# An antibody Fv against a CheY-like chemotaxis protein

The target was a CheY-like chemotaxis protein from the Rhizobium/Agrobacterium group. Its binding site comprised two helices and the loops beside them.

Target sequence: MQQNTHEKPIVVLIVEDDALIRMDVADYISRPDITTLEAANADEALQILSERSDVDVIFTDVNMPGSMDGLQLAERVRELQSEIGIIIASGMVRVARSTLPSNAVFYEKPYDLEEVSASIRKLAHAA

Starting antibody Fv: VH: QVQLVQSGAEVRKPGASTKVSCKASGYTFTDYNIHWVRQAPGQGLEWMGIINTKRGSTTYAQKLQGRVTMTRDTSTSTVYMELSSLRSEDTAVYYCARSGPPERLSTGALGYWGQGTLVTVSS VL: QSVLTQPSSVSGTPGQRVTISCSGSSSDLGGPSVNWYQQLPGTAPKLLIYGNNKRPSGVPDRFSGSKSGTSASLAISGLQSEDEADYYCAAPFLYPDPYVFGGGTKLTVL

Numbering runs sequentially along each chain, not by an antibody scheme. The heavy chain gripped target residues L49 to D56, where a helix ran into a loop, while the light chain lay near target Q47 and R76. All structures and binding effects described here were computed, not measured.

## CDR-L3 and the heavy-chain grip

The first candidate changed P to G at light-chain position 96, where the proline only grazed target R76. Our model suggested that this greatly enhanced recognition of the target, and it became the running best. The glycine backbone hydrogen-bonded to R76, while light-chain L94 and Y95 gained contact with target D43 and M68, respectively. Removing the rigid proline probably let the loop settle.

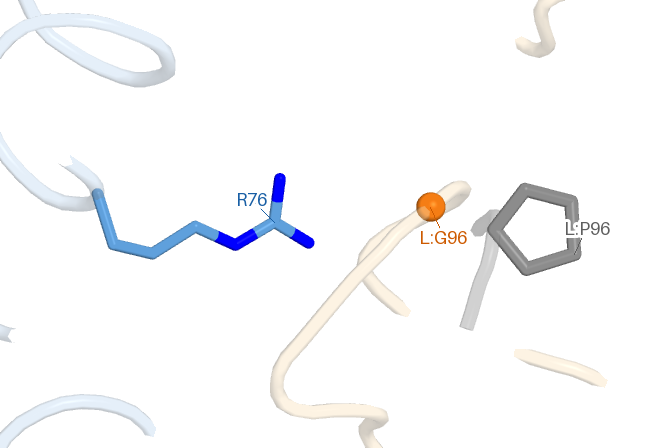
P to G at light-chain position 96 near target R76, with the old side chain gray, the new orange and target residues blue. Each close-up shows one of several predicted models, with close polar atoms joined by dashes; the text counts only contacts that most of the models share.

Next came L to D at light-chain position 94, where leucine rested against target D43 and M68 and its backbone bonded to R76. The mutation severely compromised predicted affinity and was dropped. No reliable pose emerged, perhaps because aspartate removed nonpolar contact and brought a like charge toward D43.

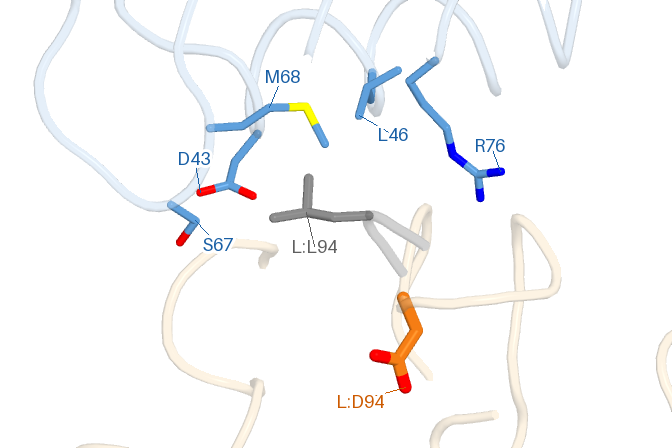
L to D at light-chain position 94, overlaid on the earlier pose near target D43, M68 and R76.

Consider N to K at heavy-chain position 33, R to N at heavy-chain 55 and L to Y at light-chain 94. The asparagine hydrogen-bonded along target L49 to S53, the arginine paired with target D56, and the leucine touched target D43 and M68. Relative to the running best, predicted affinity was sharply lowered. The candidate could not be placed with confidence. Disrupting the asparagine's network was a plausible cause, but no mutation was isolated.

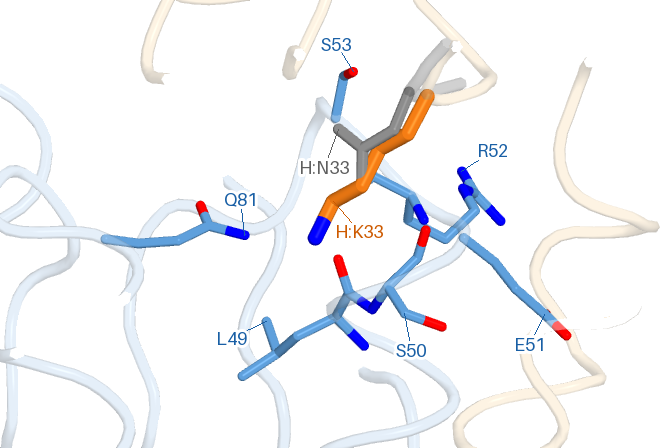
N to K at heavy-chain position 33, overlaid on the earlier pose near target L49 to S53.

## Around target E51 and R52

At heavy-chain position 106, S to G removed a serine that touched target Q47 and I48 and hydrogen-bonded to E51. The thing to know is that it strengthened the modelled interaction, so it was kept. Glycine bonded to E51 through its backbone, and heavy-chain L105 gained contact with target L37 and I48, suggesting a closer fit of the loop.

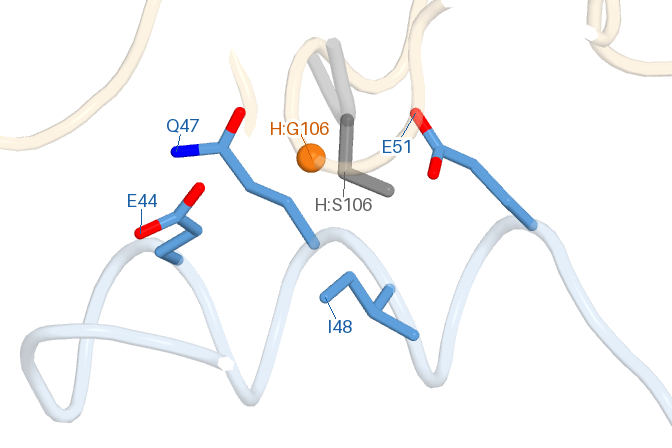
S to G at heavy-chain position 106, with target Q47, I48 and E51.

Let's turn to L to T at heavy-chain position 105, whose leucine lay against target L37, I48 and R52. Predicted binding hardly changed, and leucine stayed. Threonine only brushed target E51 and R52, but gains elsewhere, including a salt bridge from heavy-chain D31 to target K8, may have compensated.

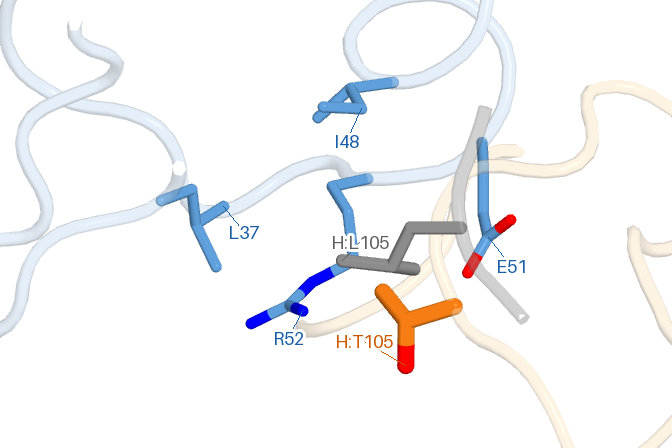
L to T at heavy-chain position 105, with target L37, I48, E51 and R52.

T to W at heavy-chain position 30 replaced a residue in glancing contact with target K8, S53 and D54. The model suggested little effect on recognition, and the running best stood. Tryptophan made equally faint contact, as might be expected at the rim.

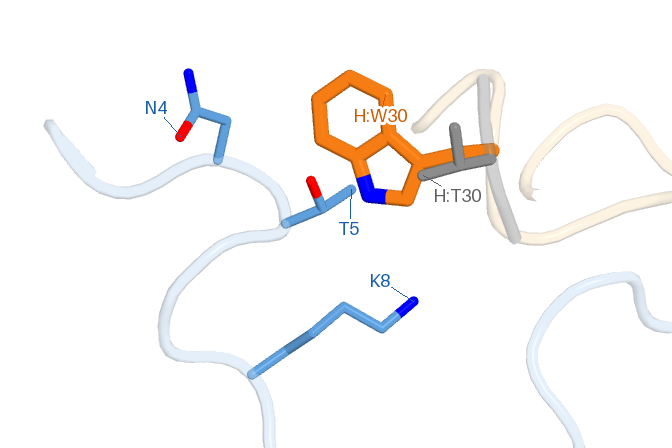
T to W at heavy-chain position 30, with target N4, T5 and K8.

S to V at heavy-chain position 99 altered a residue lying against target E51. The mutation compromised predicted affinity and was set aside. Valine still touched E51, so the contacts offered no clear explanation, though a branched, nonpolar group may have suited the carboxylate less well.

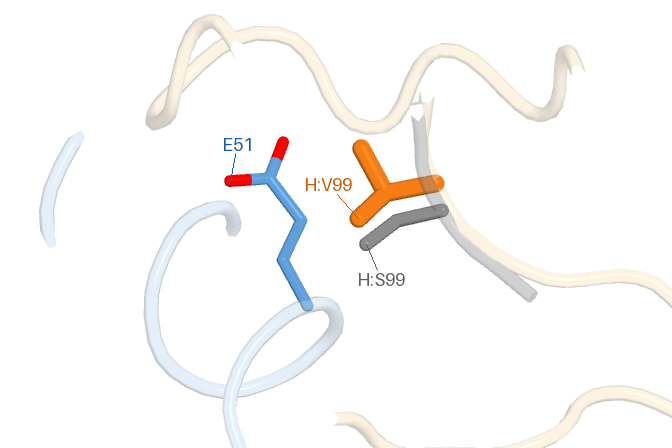
S to V at heavy-chain position 99, with target E51.

## The Q47 helix and the loop beyond it

Consider Y to Q at heavy-chain position 32, T to R at heavy-chain 107 and G to K at light-chain 31. The tyrosine leaned on target R52, the threonine backbone bonded to target Q47 and E51, and the glycine skimmed target D43. Computed affinity fell far below that of the running best. No dependable pose was found. Crowding or lost aromatic contact could have contributed, but the effects could not be separated.

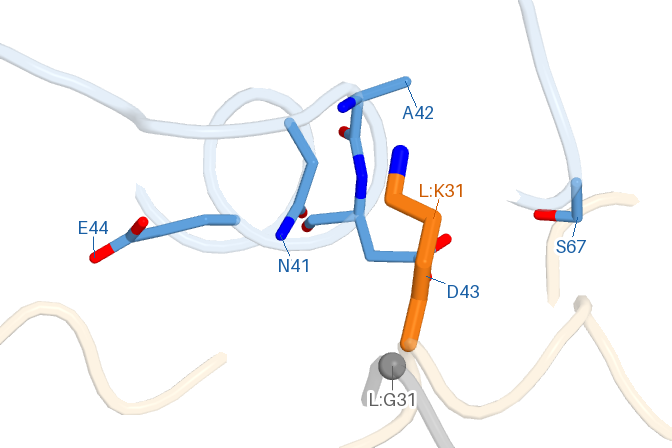
G to K at light-chain position 31, overlaid on the earlier pose near target N41 to E44 and S67.

P to V at light-chain position 92 replaced a proline touching target Q47. The point to note is that it strengthened the predicted interaction and was carried forward. Valine reached target L46 as well as Q47, and the backbones of heavy-chain G106 and light-chain S33 gained bonds to Q47. Fuller nonpolar contact with the helix probably helped.

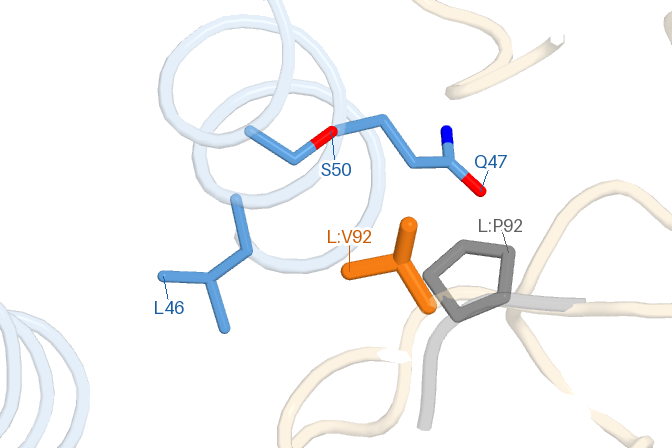
P to V at light-chain position 92, with target L46, Q47 and S50.

Let's look at R to M at heavy-chain position 55, where arginine formed a salt bridge with target D56 and bonded to the backbone of target S53 and V55. Modelled binding was about the same, so arginine remained. Methionine touched target A127 instead. The salt bridge seemed dispensable, perhaps because heavy-chain K54 also paired with D56.

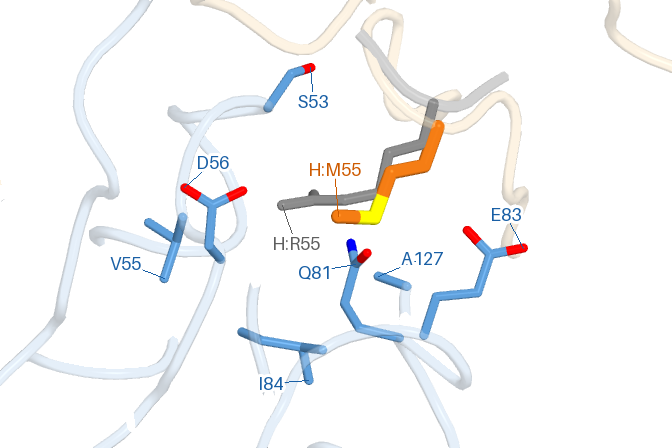
R to M at heavy-chain position 55, with target S53, V55, D56 and A127.

## Across both chains

Another candidate combined D to W at heavy-chain position 31, R to Y at heavy-chain 104 and F to G at light-chain 93. The aspartate paired with target K8 but sat near the like-charged D54, the arginine grazed target E51, and the phenylalanine backbone bonded to target R76. Our model suggested enhanced recognition, and all three mutations were kept. Tryptophan lay against D54 and retained the backbone bonds to target R52 and S53, while the other two positions kept their contacts. Relief of charge repulsion may have helped, although no single mutation could be credited.

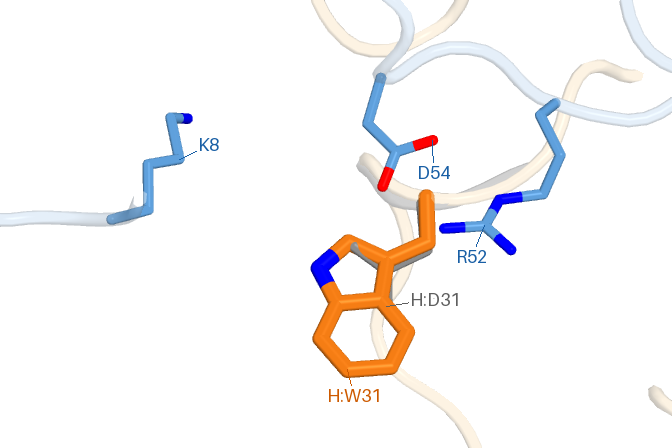
D to W at heavy-chain position 31, with target K8, R52 and D54.

N to Q at heavy-chain position 52 came with G to M at heavy-chain 106 and L to Q at light-chain 94. The asparagine bonded to target S53, the glycine backbone to target Q47 and E51, and the leucine backbone to target R76. The mutations severely compromised predicted affinity and were discarded. The antibody shifted to another surface, with the methionine against target I21, K109 and Y111. The longer side chains may not have fitted the original site.

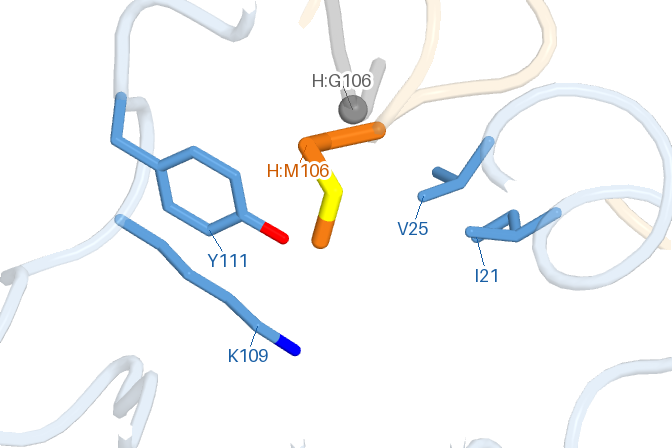
G to M at heavy-chain position 106, with the old binder overlaid on the new pose near target I21, K109 and Y111.

## CDR-H3, CDR-L3 and CDR-H1

Consider E to D at heavy-chain position 103, which had no lasting contact with the target. Predicted affinity was neither appreciably raised nor lowered, and glutamate stayed. Aspartate also made no stable contact, which probably explained the indifference.

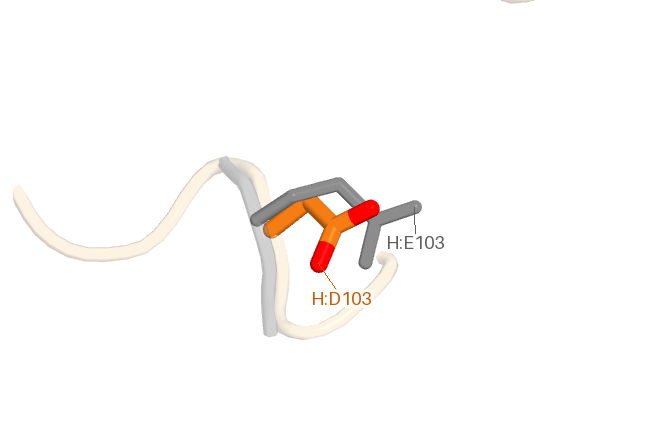
E to D at heavy-chain position 103, with no target residue near enough to draw.

G to E at light-chain position 96 replaced the glycine whose backbone bonded to target R76. The thing to know is that it left the modelled interaction much as it was, so glycine remained. Glutamate scarcely reached R76, but the light-chain Y95 backbone gained a bond to it. The earlier benefit here therefore seemed to come from losing proline more than from gaining glycine.

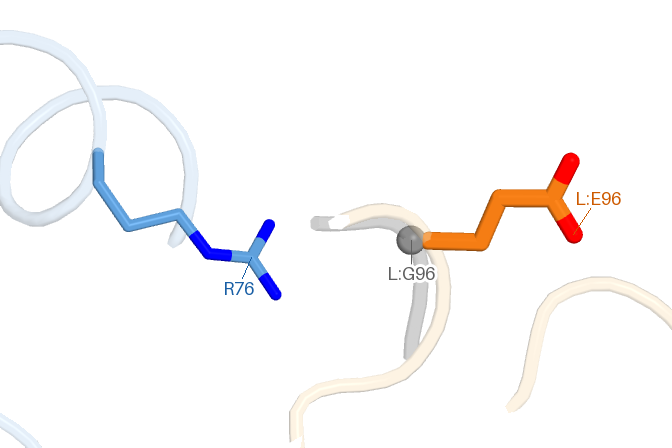
G to E at light-chain position 96, with target R76.

Let's examine A to L at heavy-chain position 109, where alanine lightly touched target E51. Predicted binding was essentially unchanged, and alanine was retained. Leucine bonded to E51 through its backbone, so the larger side chain apparently added little.

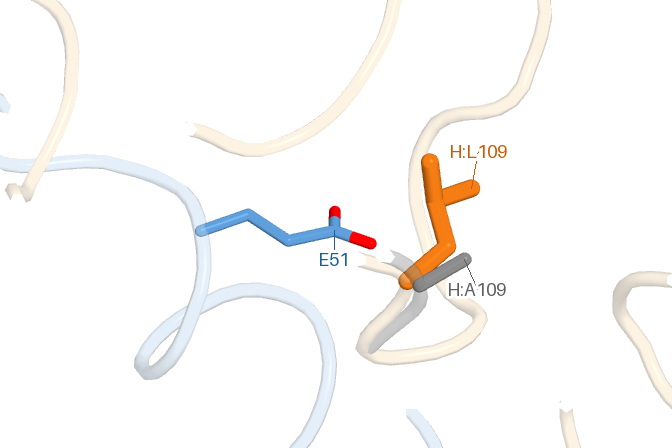
A to L at heavy-chain position 109, with target E51.

W to D at heavy-chain position 31 was combined with N to D at heavy-chain 33 and G to D at light-chain 96. The tryptophan touched target D54, the asparagine bonded along target L49 to S53, and the glycine bonded to target R76. Our model suggested that these mutations greatly hindered recognition, and they were not kept. No trustworthy pose remained. The acidic site may have repelled the added negative charge, though each mutation's share was unknown.

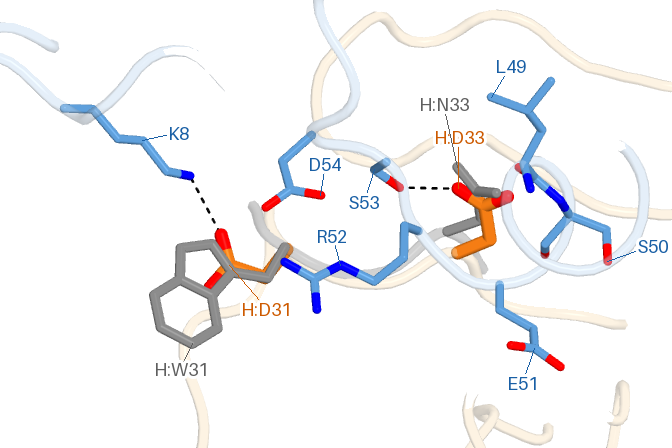
N to D at heavy-chain position 33 and W to D at 31, overlaid on the earlier pose near target K8 and L49 to D54.

## The whole interface

The best design carried heavy-chain W31, Y104 and G106 with light-chain V92, G93 and G96. It was predicted to bind far better than the start, with a confidently modelled interface.

Final sequence: VH: QVQLVQSGAEVRKPGASTKVSCKASGYTFTWYNIHWVRQAPGQGLEWMGIINTKRGSTTYAQKLQGRVTMTRDTSTSTVYMELSSLRSEDTAVYYCARSGPPEYLGTGALGYWGQGTLVTVSS VL: QSVLTQPSSVSGTPGQRVTISCSGSSSDLGGPSVNWYQQLPGTAPKLLIYGNNKRPSGVPDRFSGSKSGTSASLAISGLQSEDEADYYCAAVGLYGDPYVFGGGTKLTVL

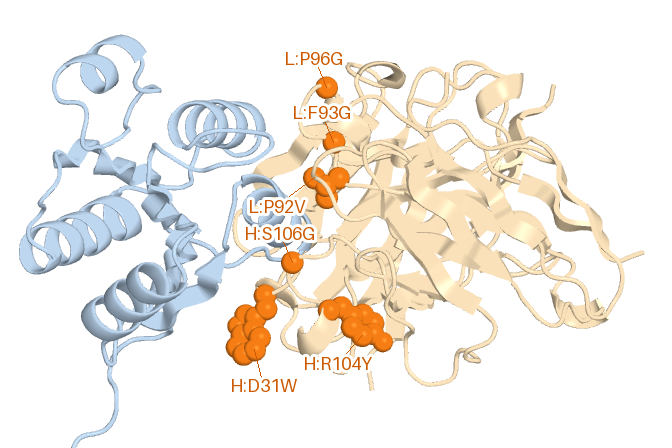
The final complex, with the target pale blue, the binder pale orange and side chains that differ from the start as orange spheres.

The predictions favored a polar grip on target L49 to S53, supplied by heavy-chain N33, H35, N52 and T53 and flanked by the aromatic W31 and Y32. Near target E51 they favored small side chains, serine at heavy-chain 99 and glycine at 106, with the CDR-H3 backbone providing hydrogen bonds. On the light chain, they favored valine at 92 against target L46 and Q47, leucine at 94, and a backbone free to bond to target R76. Heavy-chain positions 30, 55, 103, 105 and 109 tolerated the single mutations tried.

The clearest things to avoid were aspartate at light-chain 94, proline at light-chain 96 and valine at heavy-chain 99. Replacing heavy-chain N33 or N52 also looked risky, although those mutations were tested only alongside others.